# Mutating a minibinder against a clostridial MpsC domain protein

An exposed β-strand beside a helix poses two chemical problems for a binder. The strand's backbone needs hydrogen-bond partners in a precise geometry, while the neighbouring surface mixes nonpolar side chains with polar ones that are costly to bury unpaired. The target here, the Na+-translocating membrane potential-generating system MpsC domain-containing protein from Clostridium, presented such a site.

Target sequence: MKFNFEKNLRIVNELMTYLHKLGCSDINVNLHTEESYTNFIIWGKTQEINDTELSNLNKLLNTKRQHELEEYYWSLGGDCELDEELSLVGMMVDTAEIKFNDGILTLNIFRSHS

Starting 66-residue minibinder: MSKEEEFLKLIEEETKKAMERLSKKGLKSVNVKIRYVEDGVVYELSFKYDDDGFKLISAFVYPKKN

Computed backbone of the complex, before any changes:
Amino acid sequence: MKFNFEKNLRIVNELMTYLHKLGCSDINVNLHTEESYTNFIIWGKTQEINDTELSNLNKLLNTKRQHELEEYYWSLGGDCELDEELSLVGMMVDTAEIKFNDGILTLNIFRSHS
Amino acid sequence: MSKEEEFLKLIEEETKKAMERLSKKGLKSVNVKIRYVEDGVVYELSFKYDDDGFKLISAFVYPKKN
Repeated sequence: MKFNFEKNLRIVNELMTYLHKLGCSDINVNLHTEESYTNFIIWGKTQEINDTELSNLNKLLNTKRQHELEEYYWSLGGDCELDEELSLVGMMVDTAEIKFNDGILTLNIFRSHS
Repeated sequence: MSKEEEFLKLIEEETKKAMERLSKKGLKSVNVKIRYVEDGVVYELSFKYDDDGFKLISAFVYPKKN
């Protein structure tokens, strides 16, 4: 439980870092954690994102979740900088929905605690 | 200290560390709202980072009714 909250915050940190490097301003996070799952909603204003960039983001965040690699990553204690490795975030979450409307990039991400 | 107070403190401390880490990377404005449910208790915190620094805006602890 405490461990799941720390994992969720590391995911949030990487998502905020990504949005910042993308040029997003006014970054917002809504972290909704229940006993069996977490829903991450993160958004910010950014310059136009082309379809290639959106497709790549979707691919990275919807990388198949790999519980074995996830366990190894968490065992490193969080000192590893992800260095903009969204595929690692994707391997720790179950699904991601990406939308870009009116200059606002929104990520809606679901992670089961099982 | 009660279990609820320990979780509230943990949430606050870990969230502040995450936001402070991001300030080193040049973020200008970040808002974080956390709703965390554990053992039928809801922990709801809001944080803000801007030109005035990092702030805890609100923190509420209450039983989950639904």

All structures and outcomes described here were computed predictions, and none was tested experimentally.

At the start, the binder's first strand paired with the target strand from I27 to T33, and its first helix lay along the target helix from F5 to H20. Each trial mutated the running best, initially this design. Below, residues belong to the binder unless labelled as the target's.

## Trial 1: I34->L and E38->V

In the strand, I34 rested against target F5 and L31, and E38 against target M1. Changing them to leucine and valine left the prediction about level. The binder shifted, with L34 meeting target V29 and V38 meeting target F5, so one set of nonpolar contacts may have replaced another.

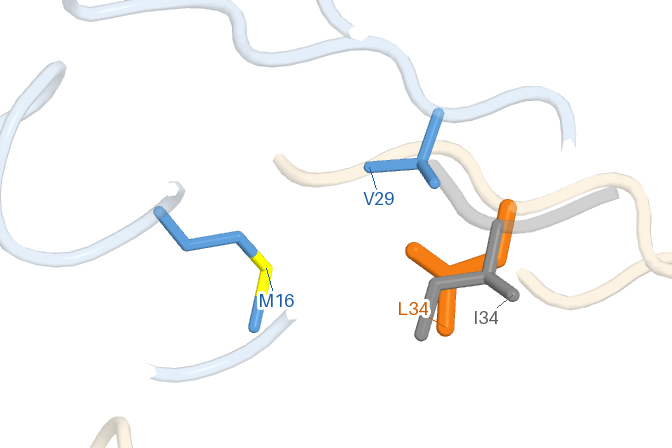
I34->L near target M16 and V29, with the old binder overlaid on the new pose; old side chains are gray, new ones orange and target residues blue. These views use one predicted model apiece and draw its polar contacts as dashes; some don't hold up in repeat predictions, and the text doesn't count them.

## Trial 2: E14->L, S29->T and V30->I

Helix residue E14 touched target F5 and L9, near the like charge of target E6. In the strand, S29 hydrogen-bonded to target D26, and V30 grazed target M16 and I27. The variant came out roughly even. L14 removed the charge conflict, T29 kept the hydrogen bond and I30 remained peripheral, suggesting that the repulsion had cost little.

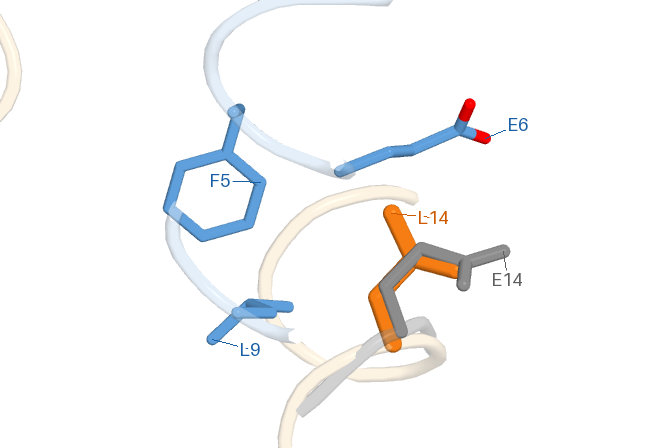
E14->L beside target F5, E6 and L9.

## Trial 3: E14->D, V37->R and D39->F

E14 lay on target F5 and L9, strand residue V37 paired with the backbone of target T33, and loop residue D39 made a backbone hydrogen bond to target E35. These mutations came out behind in the prediction. R37 formed a salt bridge with target E34, but F39 found no stable partner. The shifted binder lost pairing at both ends of its strand, which probably outweighed the bridge.

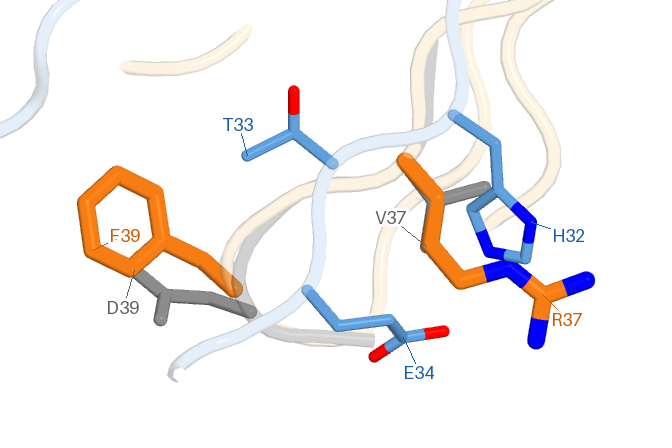
V37->R and D39->F with target H32, T33 and E34, the old binder overlaid on the new pose.

## Trial 4: N31->V, K33->A and Y36->K

N31 and K33 both paired with the target strand, and N31 also hydrogen-bonded to target N28. Y36 touched target F5 and T33 and bonded to the backbone of target M1. The prediction put this variant behind. Backbone pairing survived, but the bonds to target N28, M1 and D26 disappeared, suggesting that side chains contributed as well.

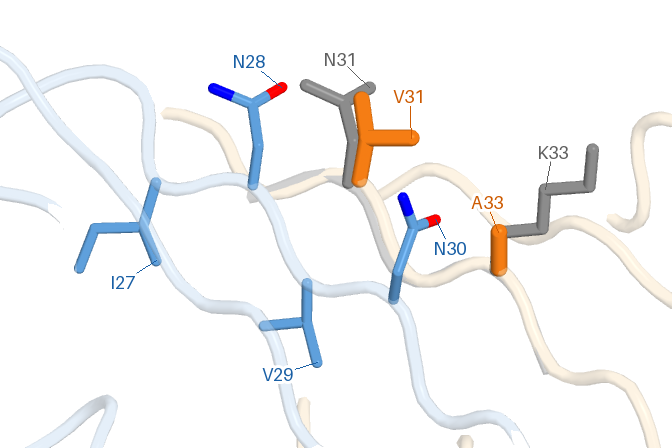
N31->V and K33->A opposite target I27, N28, V29 and N30.

## Trial 5: S29->I and E38->I

S29 bonded to target D26 and the backbone of target I27, while E38 touched target M1. With isoleucine at both positions, the design fell behind. Neither new residue made much contact in the shifted pose, and I34 left target F5. Position 29 may be too polar a setting for a bulky hydrocarbon.

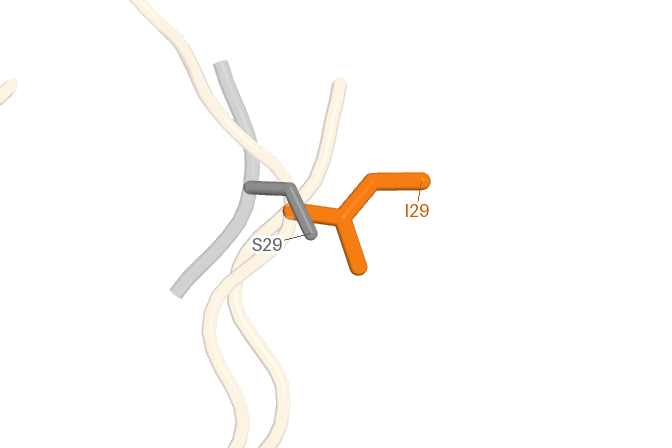
S29->I, with the old binder overlaid on the new pose and no target residue near enough to draw.

## Trial 6: R21->P, V32->P and E38->F

Helix residue R21 only brushed target N13, whereas V32 sat against target V29 and E38 against target M1. This combination came out behind. P21, P32 and F38 met target L82, M16 and E35, respectively. Proline lacks an amide hydrogen and restricts the backbone, so it may have strained both helix and strand.

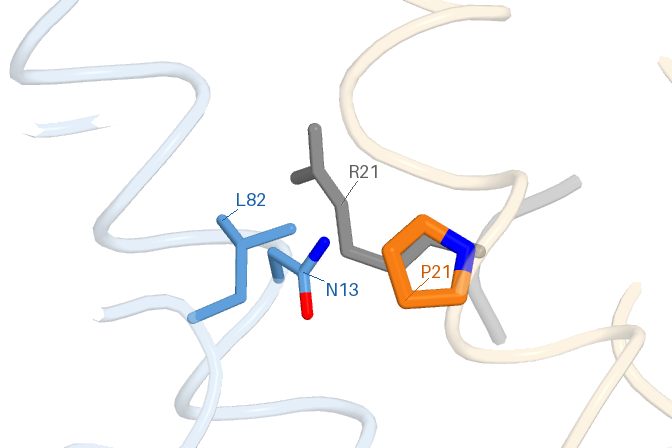
R21->P with target N13 and L82.

## Trial 7: I11->W, G26->Q and Y36->V

I11 in the helix contacted target F5, G26 in the loop skimmed target H20, and Y36 lay on target F5 and T33. The outcome was essentially a tie. In a shifted pose, W11 spanned target F5, L9 and L31, V36 reached target L31, and Q26 stayed marginal. The large indole may have compensated for the lost tyrosine ring.

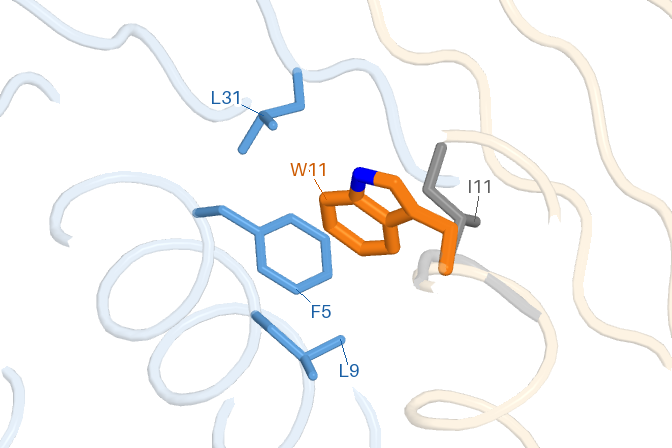
I11->W among target F5, L9 and L31, the old binder overlaid on the new pose.

## Trial 8: R21->V, V32->L and I34->Y

R21 scarcely reached target N13, V32 touched target V29, and I34 touched target F5 and L31. The prediction hardly moved. V21 had no lasting contact, L32 retained target V29, and Y34 lay against target L9 and L31. This face of the strand apparently had room for larger side chains.

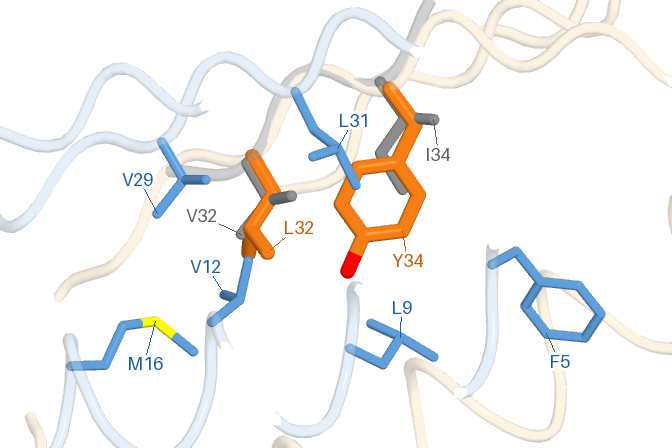
I34->Y and V32->L with target F5, L9, V12, M16, V29 and L31.

## Trial 9: L22->Q, G26->L and V30->K

Helix residue L22 nestled against target N13, M16 and T17. G26 lightly touched target H20, as V30 did target M16 and I27. The variant came out far behind, and no reliable binding arrangement emerged. Placing lysine's charge near nonpolar side chains was a plausible cause, but there were no dependable contacts to confirm it.

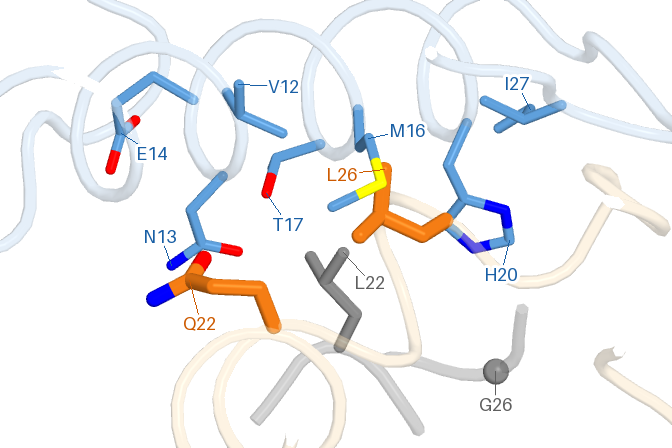
L22->Q and G26->L overlaid on the earlier pose, near target residues including N13, M16, T17 and H20.

## Trial 10: L22->H and E38->Q

L22 contacted target N13, M16 and T17 without hydrogen bonding, and E38 contacted target M1. This pair came out ahead in the prediction, and both mutations were carried forward. H22 kept those neighbours and added a hydrogen bond to target N13, while Q38 only grazed target M1. Nearby, A18 engaged target L9 and N13, and M19 reached target V12. Histidine's polar ring plausibly suited this mixed surface, although neither mutation was tested alone.

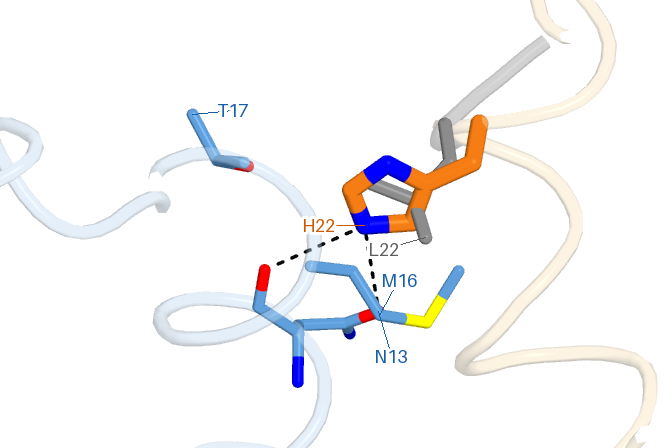
L22->H against target N13, M16 and T17.

## Trial 11: L27->M and R35->V

In the new running best, loop residue L27 touched target H20, S25 and I27. R35 paired with target L31 and T33 and lay across target H32. Replacing both put the design far behind. M27 retained only target H20, and V35 paired instead with target V29 and L31. The strand had slipped out of its earlier alignment, probably disturbing the loop and helix too.

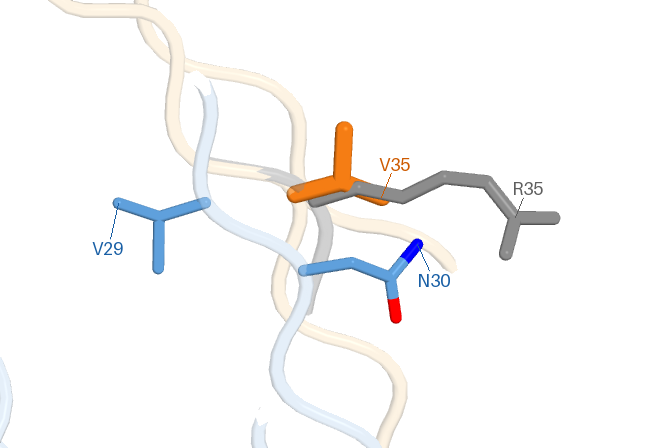
R35->V by target V29 and N30, the old binder overlaid on the new pose.

## Trial 12: R21->K and H22->L

R21 now formed a salt bridge with target E84, and H22 bonded to target N13. The variant finished about level with the running best. L22 lost that bond, while K21 bonded to the backbone of target G78 and bridged to target D79. Either lysine compensated, or histidine mattered less than trial 10 suggested.

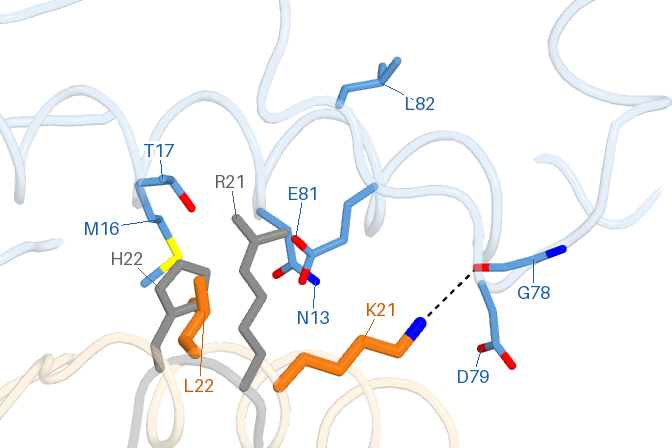
H22->L and R21->K with target N13, M16, T17, G78, D79, E81 and L82.

## Trial 13: T15->R, M19->F and L27->M

On the helix, T15 brushed target F5 and L9, and M19 contacted target V12 and M16. L27 lay against target H20, S25 and I27. The prediction placed this variant far behind. It adopted a different pose, with R15 bonded to target N13, F19 disengaged and M27 touching only target H20. Both M27 variants had thus lost heavily, though neither isolated that mutation.

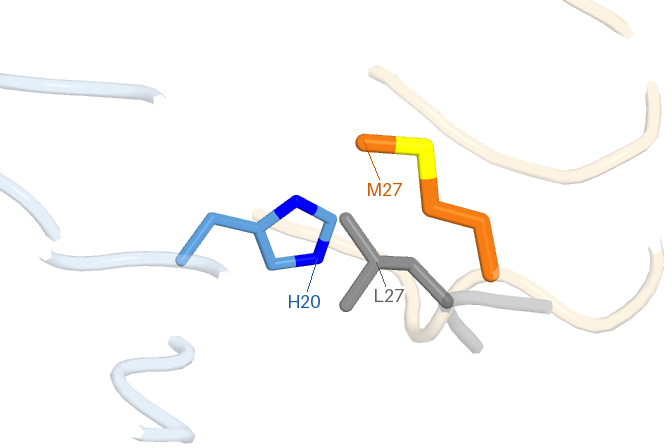
L27->M beside target H20, the old binder overlaid on the new pose.

## Trial 14: M19->Y and K28->N

M19 rested on target V12 and M16, while loop residue K28 paired with the backbone of target S25. Their replacements came out behind. Y19 and N28 both hydrogen-bonded to target H20, but the binder shifted, parting A18 from target L9 and H22 from target M16. The new bonds apparently did not repay the lost packing and pairing.

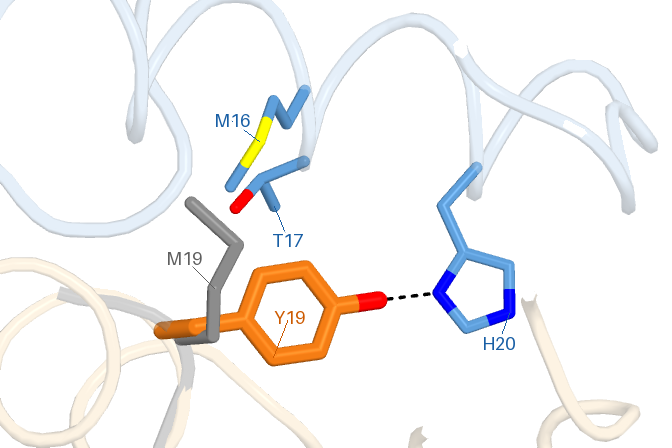
M19->Y with target M16, T17 and H20, the old binder overlaid on the new pose.

## Trial 15: N31->L and Y36->M

N31 paired with target I27 and V29 and bonded to target N28, and Y36 touched target F5 and T33. The design ended up behind. In a different pose, L31 paired with target S25 and I27, and M36 met target F5 and L31. Asparagine may help align the strand, although valine had preserved the alignment in trial 4.

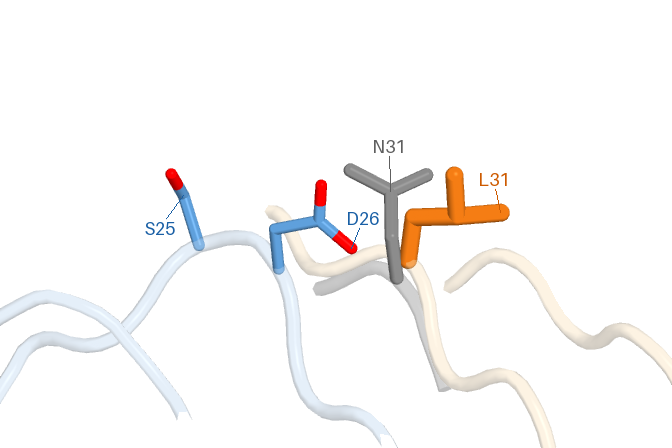
N31->L near target S25 and D26, the old binder overlaid on the new pose.

## Trial 16: A18->V, V30->I and Y36->Q

Helix residue A18 touched target L9 and made a backbone hydrogen bond to target N13. V30 contacted target M16, and Y36 target F5 and T33. Together the mutations came out ahead, and all three entered the running best. V18 packed against target L9 and N13, I30 and Q36 kept their predecessors' partners, and F7 and L10 gained target F3. Fuller packing along the helix was a likely reason, but no single mutation could be credited.

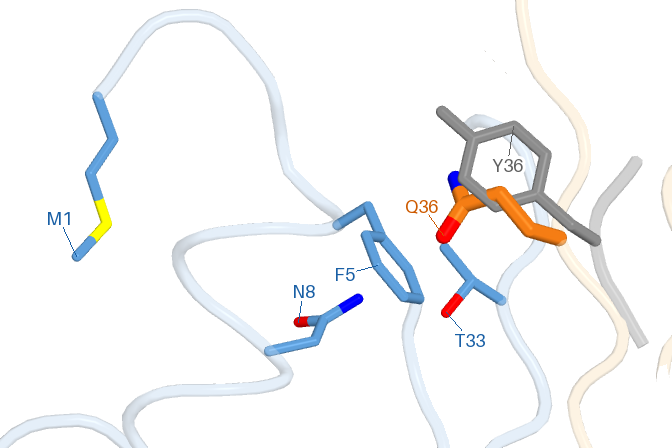
Y36->Q among target M1, F5, N8 and T33.

## Trial 17: L10->A, S29->A and I34->V

Helix residue L10 touched target F3, S29 paired with target S25 and I27, and I34 contacted target F5 and L31. Shortening all three left the design far behind. V34 kept its partners, but A10 lost contact, A29 no longer paired, and the shift broke the bond between H22 and target N13. The binder had probably loosened at both ends of the site.

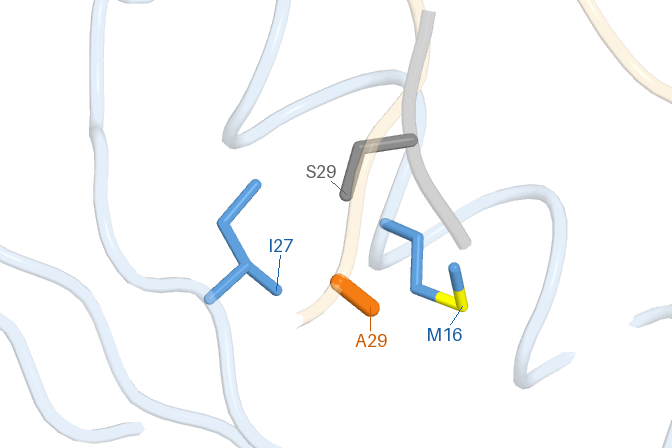
S29->A with target M16 and I27, the old binder overlaid on the new pose.

## Trial 18: L27->V, V32->I and Q36->H

L27 contacted target H20, S25 and I27, V32 met target V29, and Q36 met target F5 and T33. This set came out behind in the prediction. I32 kept its partner, but V27 retained only target H20 and H36 only target T33. F7 and L10 also left target F3, so thinner nonpolar packing may explain the result.

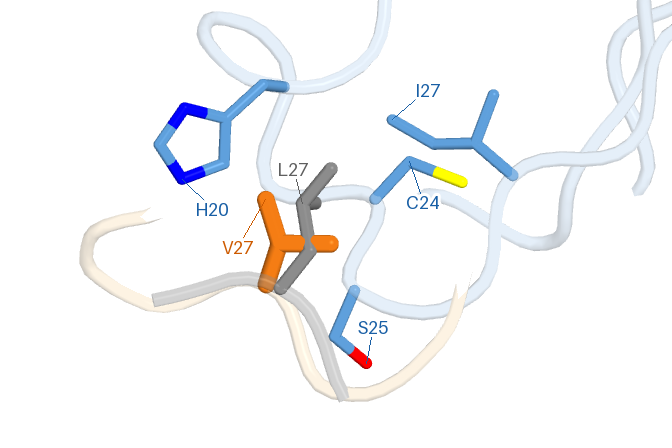
L27->V beside target H20, C24, S25 and I27.

## Trial 19: L27->V, S29->T and I30->V

L27 again started against target H20, S25 and I27, with S29 paired to the target strand and I30 on target M16. The prediction was about even, and the running best stood. V27 held target H20 and I27, T29 added a bond to target D26, and V30 still reached target M16. Valine at position 27 therefore seemed tolerable in this company.

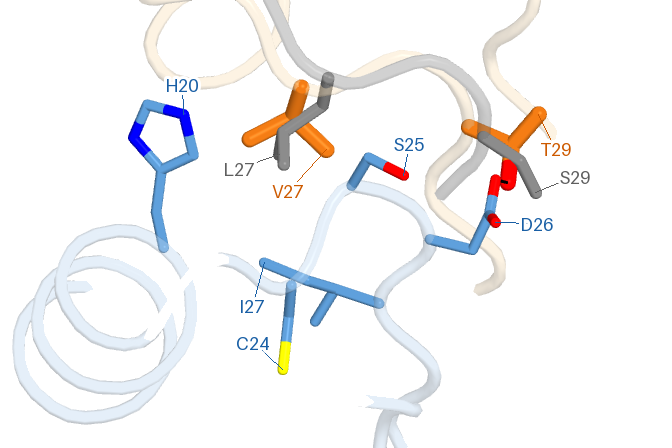
L27->V and S29->T with target H20, C24, S25, D26 and I27.

## The final design: A18->V, L22->H, V30->I, Y36->Q and E38->Q

The best design overall came from trial 16. It came out far ahead of the start, with a confidently predicted interface.

Final sequence: MSKEEEFLKLIEEETKKVMERHSKKGLKSINVKIRQVQDGVVYELSFKYDDDGFKLISAFVYPKKN

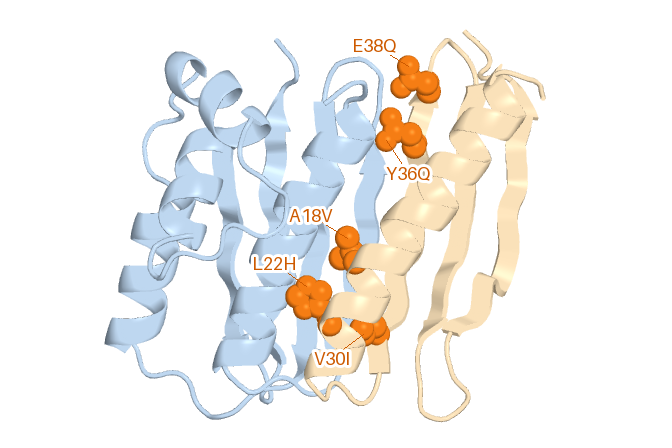
The final complex, with the target pale blue, the binder pale orange and side chains that differ from the start as orange spheres.

## What the target wanted from a binder

The predictions favored backbone pairing from binder K28 to V37 along target S25 to T33. On that strand, they favored serine or threonine at 29, asparagine at 31 opposite target N28, and largely nonpolar residues at 30, 32 and 34 against target M16, V29, F5 and L31. Glutamine served at 36, while R35 and K64 supplied positive charge beside target E34.

Along the helix, the favored design placed nonpolar residues at 7, 10, 11 and 18 over target F3, F5 and L9. Histidine or leucine fitted at 22, near target N13 and M16, and leucine or sometimes valine at loop position 27 covered target H20 and I27.

Variants that fell behind included those with prolines in the helix and strand, lysine at 30, methionine at 27, aromatic residues at 19, or hydrocarbon side chains at 29, 31 or 35. Because mutations always came in groups, these remained cautions about combinations. Overall, the predictions favored added packing and hydrogen bonds that left the strand's alignment intact.